Mutating a nanobody against a putative alkylmercury lyase

The target was a putative alkylmercury lyase from Spirochaetota, possibly a single domain of the protein. The site combined a surface of beta strands with neighboring helices and loops, and the binder was a nanobody, numbered sequentially along its chain. All structures, gains, losses and ties described here were computed rather than measured.

Target sequence: MGTMNITFLYFNGCPNSEPTLENLKTALAELNFDADLSIIEVKDPQQAASLGFLGSPSILVEGRDLETGRPPAGSAFSCRIYEIEGRRTGRLPKDYIKARLQSLAQTLG

Starting nanobody: QVQLQESGGGLVQAGGSLRLSCAASGSISSRKAKTWYRQAPGKQREWVATMLGNGNANYASSVEGRFTLSRDNAKNTVYLQMNSLKPEDTAVYYCNLHDIRGDYWGQGTQVTVSS

Co-folded model of the target and the binder:
């Protein structure tokens, strides 16, 4: 069983990035997941396009977007809006992150 | 404790090649993402390329097709193969890694491309 590779992508000044990163850290701790977490600031639209950055913040799990479960398609250098349980939000709640991590671990395993 | 060391810079004529290395030491997983930046005199530092933990490599448009990332996990080293070098590639090249413990930078390696 290998360490799960996770990448947290954001741009500077995004108000949702820090709360989501804290939720991600907490989710990983509660799940006892062994993870290699990398943090990447996306500095401009060209970098966003090259990295497949879908907006701030985004989380990749072994190269797959946490929300879609697939490698990123497209890019945006903007705040990312998620729809979770019928509500629009710019930050990912801890329990949502936990559920998505567990689902992806099953698919990738 | 955690350290990044760049090497492989030098002076080369336009059209030439160089290979940069970024070796990580200390308690760093070889699967942490590593990014190359460069800074020319009088300019802001710019993103060059990123090796993601899954091995996916991403490049700035100004270098795509000419620069190639690779890595050796056993040596905890990422390489930047730079081909078809141009005078505008002249810069100090920096390796960067950011994880929950901190934002780590090497001291840089000079690349000079003469016309």
């Amino acid at each position: 069983m290998g360490t799960m590779n996770i990448t947290f992508l954001y741009f500077n000044g995004c108000p949702n990035s820090e709360p989501t990163l804290e939720n991600l850290k907490t989710a990983l701790a509660e799940l006892n997941f062994d993870a290699d977490l990398s943090i990447i600031e996306v500095k401009d639209p060209q970098q966003a396009a090259s990295l497949g950055f879908l907006g701030s913040p985004s989380i990749l799990v072994e190269g797959r977007d946490l929300e879609t479960g697939r490698p990123p398609a497209g890019s945006a250098f903007s705040c990312r809006i998620y729809e979770i349980e019928g509500r629009r939000t710019g930050r990912l709640p801890k329990d949502y992150i936990k559920a998505r991590l567990q689902s992806l671990a099953q698919t990738l395993g | 404790q955690v350290q990044l060391q760049e090497s492989g810079g030098g002076l080369v004529q336009a059209g030439g090649s160089l290979r940069l290395s970024c070796a990580a030491s200390g308690s760093i997983s070889s699967r942490k993402a590593k990014t190359w930046y460069r800074q020319a005199p009088g300019k802001q530092r710019e993103w060059v390329a990123t090796m993601l933990g899954n091995g996916n490599a991403n490049y700035a448009s100004s270098v795509e097709g000419r620069f190639t990332l690779s890595r050796d996990n056993a040596k905890n080293t990422v390489y930047l193969q730079m081909n078809s070098l141009k005078p505008e590639d002249t810069a100090v090249y920096y390796c960067n890694l950011h994880d929950i413990r901190g934002d780590y930078w090497g001291q840089g390696t000079q690349v000079t491309v003469s016309s």

In the starting model, binder CDR1 residues S29, R31, K32 and A33 lay along target N5 and the strand running from D36 to S38. In CDR3, H98 met target I39 and I100 met target K25. CDR2 residues T50, N58 and Y59, with framework residues W47 and S61, covered the target helix bearing Q46, Q47, S50 and L51, while framework Y37 rested against target K43.

Round 1. H98Q seemed to diminish predicted affinity sharply. The CDR3 histidine had lain against target I39 and shared a backbone-to-backbone hydrogen bond with it, whereas the glutamine variant could not be placed reliably. Glutamine can offer the same backbone bond, so the ring itself may have mattered. The starting design remained the running best.

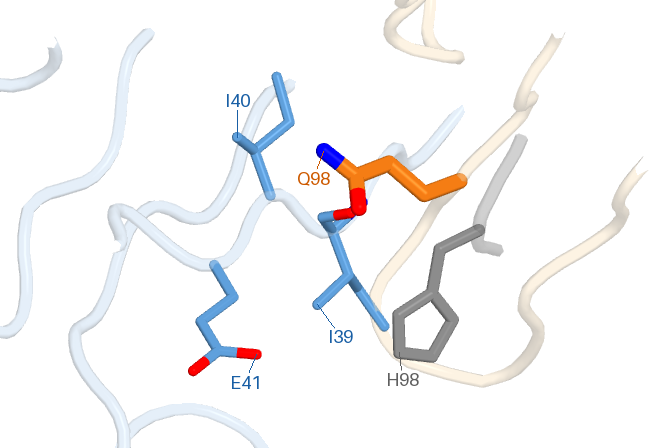
H98Q overlaid on the earlier pose near target I39, I40 and E41, with the old side chain gray, the new one orange and target residues blue. In every panel, a dashed line is a polar contact in that particular model; the description keeps to bonds found in a majority of the models.

Round 2. Modeling suggested that, upon L52G+D99G+I100L, the binder lost much of its affinity. Binder L52 in CDR2 had grazed target T7 and I40, D99 had grazed target L37 and I39, and I100 had leaned on target K25. No dependable binding arrangement emerged. The glycines may have loosened the loops, but no mutation could be blamed individually, and all were dropped.

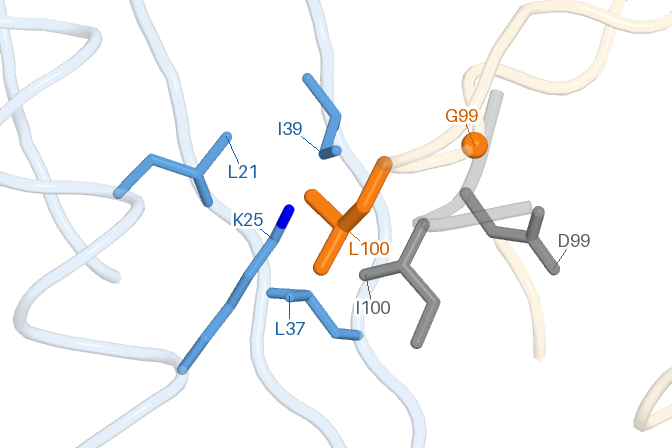
I100L and D99G overlaid on the earlier pose, near target L21, K25, L37 and I39.

Round 3. Carrying D99N, the binder formed a predicted interaction far weaker than that of the running best. The mutation removed a negative charge from CDR3 with little change in shape, yet the model no longer settled on a pose. The aspartate's faint contact with target L37 and I39 did not explain such a loss. D99 stayed.

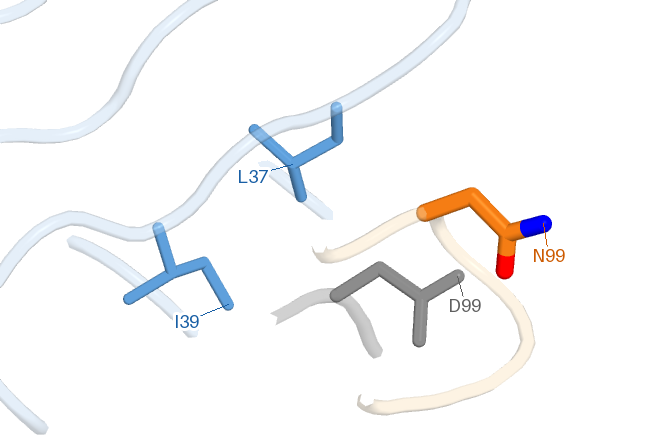
D99N beside target L37 and I39.

Round 4. Checked N58K in silico; it looked like an upgrade. Both asparagine and lysine at this CDR2 position rested against target S50 and L51. Lysine's longer hydrocarbon stem might have suited the leucine better, although the unchanged contacts left the cause open. K58 entered the running best.

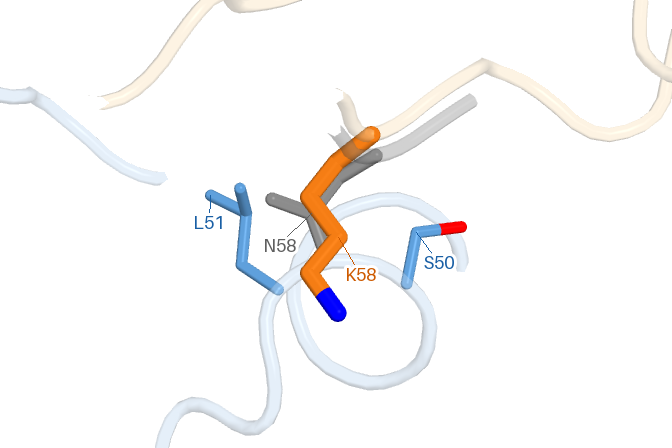
N58K beside target S50 and L51.

Round 5. Once R31E+L52N+D99Q was introduced, the modeled interaction weakened greatly and the binder adopted a different pose. Binder R31 had hydrogen-bonded to the backbone of target T3 and, through its own backbone, to target N5. Glutamate only skimmed target D36, a plausible source of charge repulsion. The light contact of binder residue 52 moved from target I40 to S38, and that of residue 99 from target L37 and I39 to K25. The effects could not be separated, and the set was discarded.

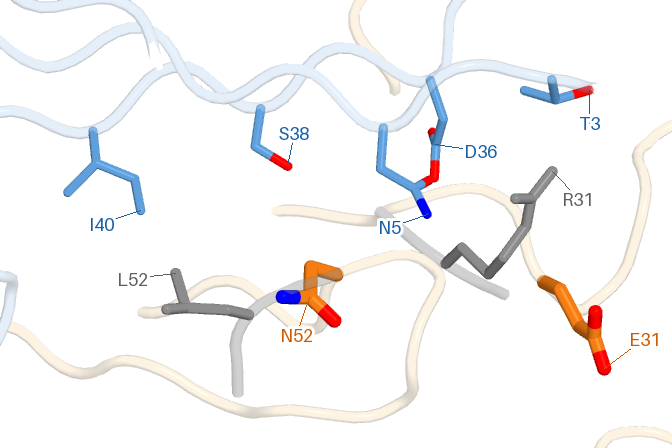
R31E and L52N with target T3, N5, D36, S38 and I40.

Round 6. G53N+N54T+K58Q appeared to cut predicted affinity severely. In CDR2, G53 had been just within reach of target N5, N54 had brushed target N5, E62 and G63, and K58 had lain against target S50 and L51. The variant had no trustworthy placement. Replacing glycine may have strained the loop, though that mutation was never tried alone. The running best stood.

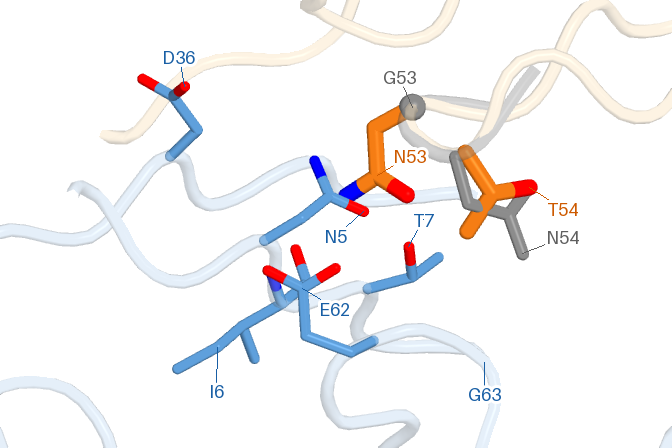
G53N and N54T overlaid on the earlier pose, near target N5, T7, E62 and G63.

Round 7. Modeling indicated that, upon H98S, the binder lost a great deal of affinity. Serine kept both the backbone hydrogen bond and the contact with target I39, but over in CDR1, binder R31 lost its hydrogen bonds to target T3 and N5. Taken with round 1, this suggested that histidine helped seat the whole binder in a way neither replacement could. H98 was retained.

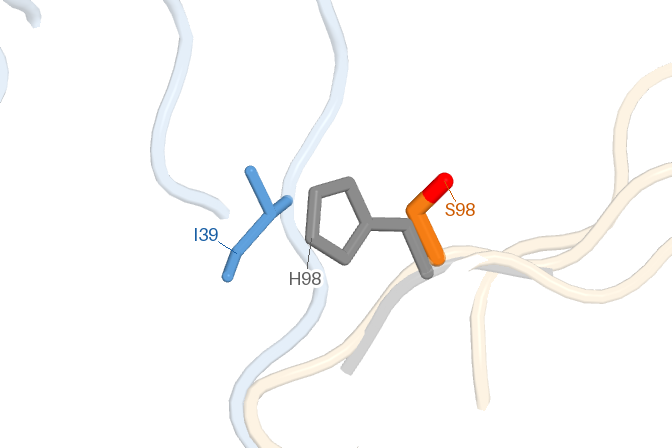
H98S beside target I39.

Round 8. Carrying K32I, the binder formed a predicted interaction far stronger than that of the running best. The CDR1 lysine had lain against target D36 and hydrogen-bonded to the backbone of target L37. Isoleucine gave up that bond and nestled against both residues. Despite the nearby acid, this spot apparently favored a compact hydrophobic group over a flexible positive one. I32 was carried forward alongside K58.

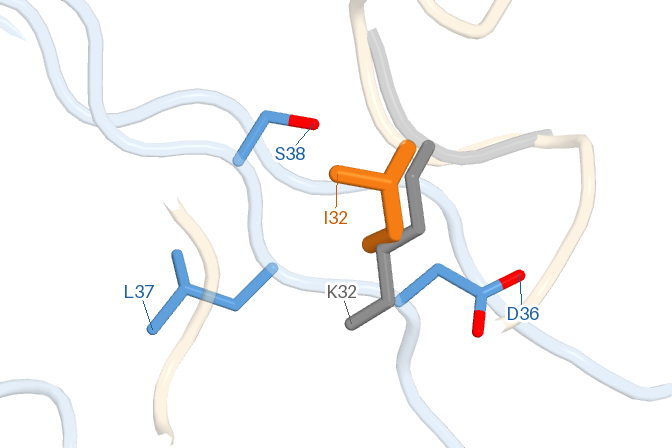
K32I against target D36, L37 and S38.

Round 9. Checked Y59T in silico; it looked like a wash. The backbone of this CDR2 tyrosine had hydrogen-bonded to target S50, while threonine made only glancing contact with target Q46 and S50. Neither the ring nor that bond seemed to contribute much. With nothing gained, Y59 stayed.

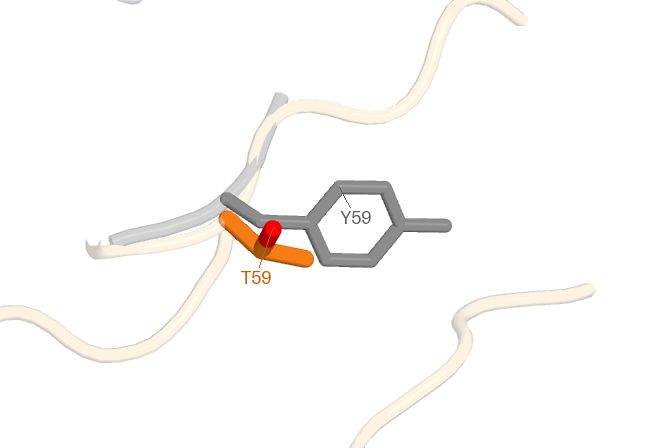
Y59T, with no target residue close enough to be drawn.

Round 10. Once A33V was introduced, the modeled interaction weakened drastically. The CDR1 alanine had hydrogen-bonded through its backbone to target S38, and with valine no credible complex was found. A side chain that branches so near the backbone may have crowded this close approach to the strand. A33 was kept.

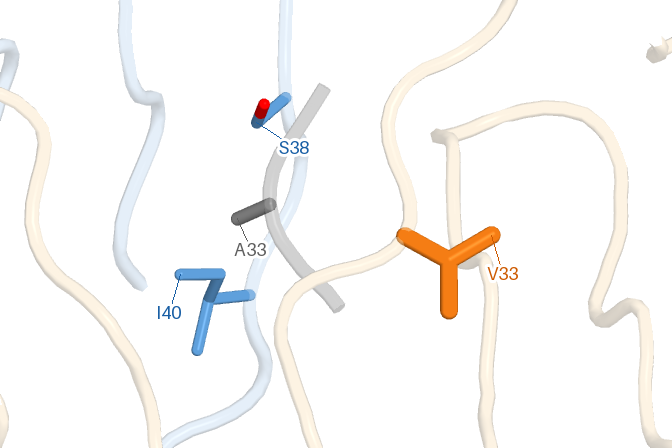
A33V overlaid on the earlier pose, near target S38 and I40.

Round 11. L52M+N54I+D99N seemed to enhance predicted affinity. Binder L52 had only grazed target I40, whereas the longer, more flexible methionine settled against it, a reasonable hydrophobic pairing. Binder residue 54 went from brushing target N5 and G63 to fuller contact with N5. N99, like the aspartate before it, stayed at the fringe of target L37 and I39. All three joined the running best without individual credit, even though D99N alone had fared badly in round 3.

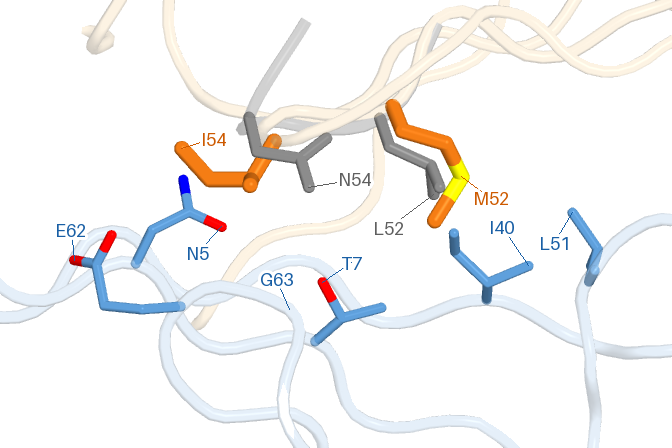
N54I and L52M with target N5, T7, I40, L51, E62 and G63.

Round 12. Modeling suggested that, upon the reversion N99D, the binder lost much of its affinity. The pose shifted, and residue 99 left target L37 and I39 to skim target A35. Binder S29 lost its hydrogen bond to target D36, and R31 lost those to target T3 and N5. Instead, R31 formed a salt bridge with target D34 and a hydrogen bond to the backbone of target A35, while binder K34 bonded to target N5. These new links evidently did not compensate. N99 stayed, and the contrast with round 3 implied that its value depended on the other mutations present.

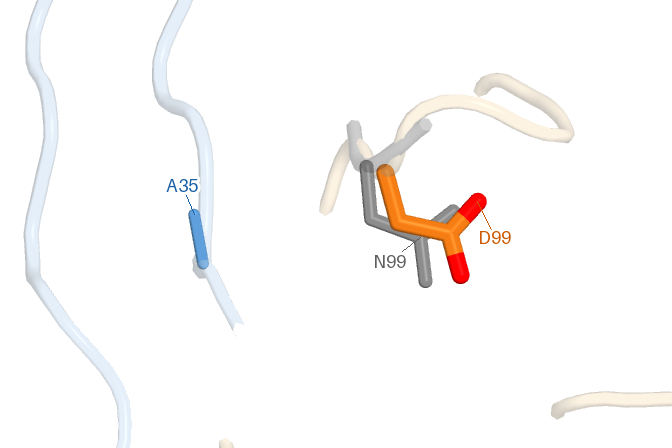
N99D near target A35, with the old binder laid onto the new pose.

Round 13. Carrying R31H+A33T+Y59H, the binder formed a predicted interaction much weaker than that of the running best, with no reliable pose. By now binder R31 was hydrogen-bonding to target T3 and N5, lying against target N5 and D36, and forming salt bridges with target D36 and E62. Shorter, mostly neutral histidine was unlikely to do all that. Threonine put a valine-like branch at binder position 33, whose backbone had bonded to target S38, while Y59 had only brushed target Q46 and S50. Either CDR1 mutation could have been responsible, and the set was rejected.

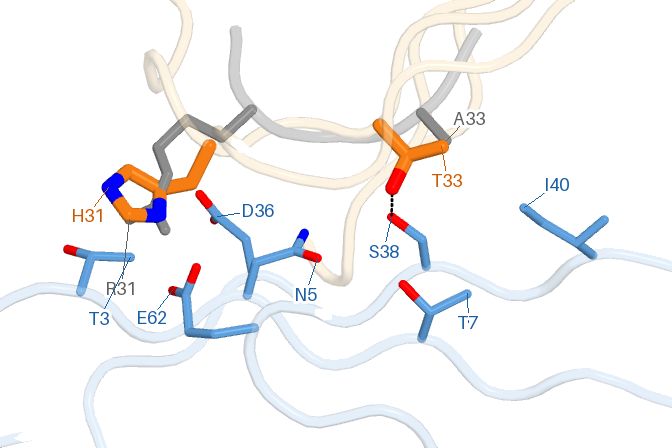
R31H and A33T with target T3, N5, D36, S38, I40 and E62.

Round 14. Checked the reversion I32K in silico; it looked like a major downgrade. Binder I32 had been covering target D36, L37 and S38, and restoring lysine left the binder's placement uncertain. This agreed with round 8 and supported a hydrophobic side chain here in both backgrounds. I32 remained.

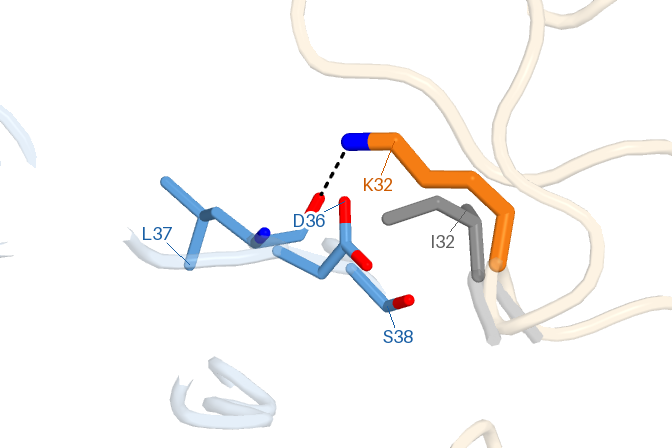
I32K beside target D36, L37 and S38.

Round 15. Once the reversion I54N was introduced, the modeled interaction persisted essentially unaltered. The CDR2 isoleucine had rested against target N5, while asparagine merely brushed target N5 and G63. The gain in round 11 therefore probably came from L52M, D99N or their combination. The running best kept I54.

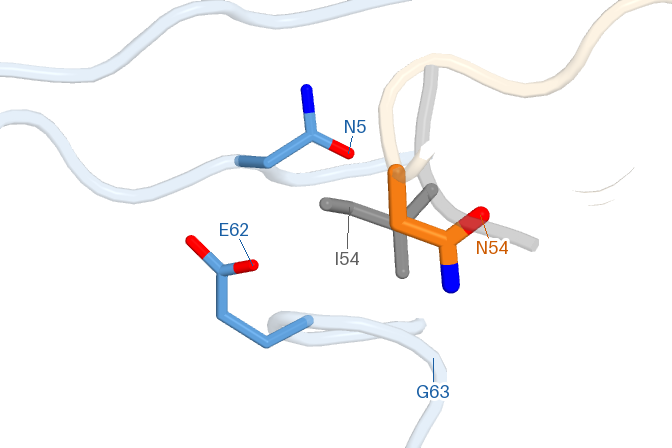
I54N near target N5, E62 and G63.

Round 16. A33N+I54T+Y59W seemed to diminish predicted affinity. Binder N33 kept the backbone bond to target S38, leaned on that residue and added a hydrogen bond to target T7. T54 met target E62 instead of N5, W59 turned a glancing contact into a backbone bond to target S50, and M52 gained contact with target T7. However, binder R31 no longer lay against target N5 and D36, and I32 lost contact with target L37. The looser CDR1 fit may have outweighed the additions, though no single mutation was shown to cause it. None was kept.

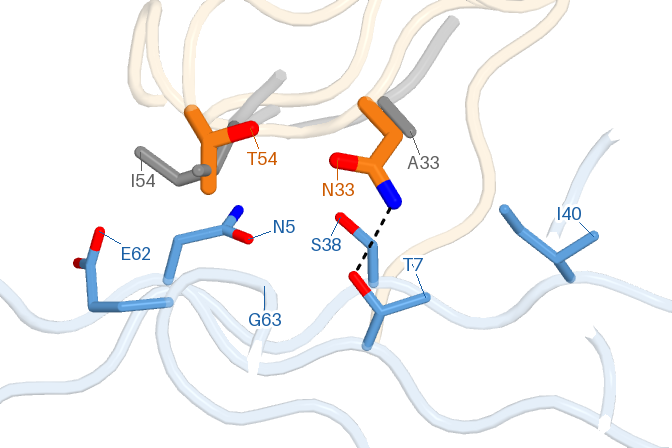
A33N and I54T with target N5, T7, S38, I40, E62 and G63.

The best design overall came from round 11 and carried K32I+L52M+N54I+N58K+D99N. It was predicted to bind far better than the start, with a confidently modeled interface.

Final nanobody: QVQLQESGGGLVQAGGSLRLSCAASGSISSRIAKTWYRQAPGKQREWVATMMGIGNAKYASSVEGRFTLSRDNAKNTVYLQMNSLKPEDTAVYYCNLHNIRGDYWGQGTQVTVSS

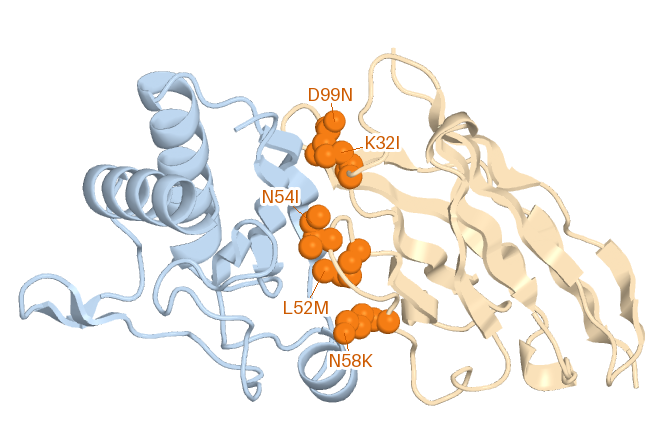
The whole final complex, with the target pale blue, the binder pale orange and side chains that differ from the start as orange spheres.

The predictions favored a binder that held closely to the target strand from D36 to I40. In CDR1, that meant hydrophobic isoleucine at 32 over target D36, L37 and S38, and small alanine at 33 with its backbone bonded to target S38. Arginine at 31 reached the target acids D36 and E62, although it was never mutated alone, and S29 also bonded to target D36. In CDR3, the models preferred histidine at 98 against target I39, and neutral asparagine at 99 only in the later background.

Around this core, lysine was favored at binder position 58 beside target L51, and methionine at 52 plausibly suited target I40. Binder I100 and framework Y37, W47 and S61 completed the interface without being tested individually, while positions 54 and 59 each tolerated a polar substitution. The predictions argued against lysine at 32, valine at 33, and glutamine or serine at 98, and against trading the close fit of CDR1 for new polar contacts elsewhere.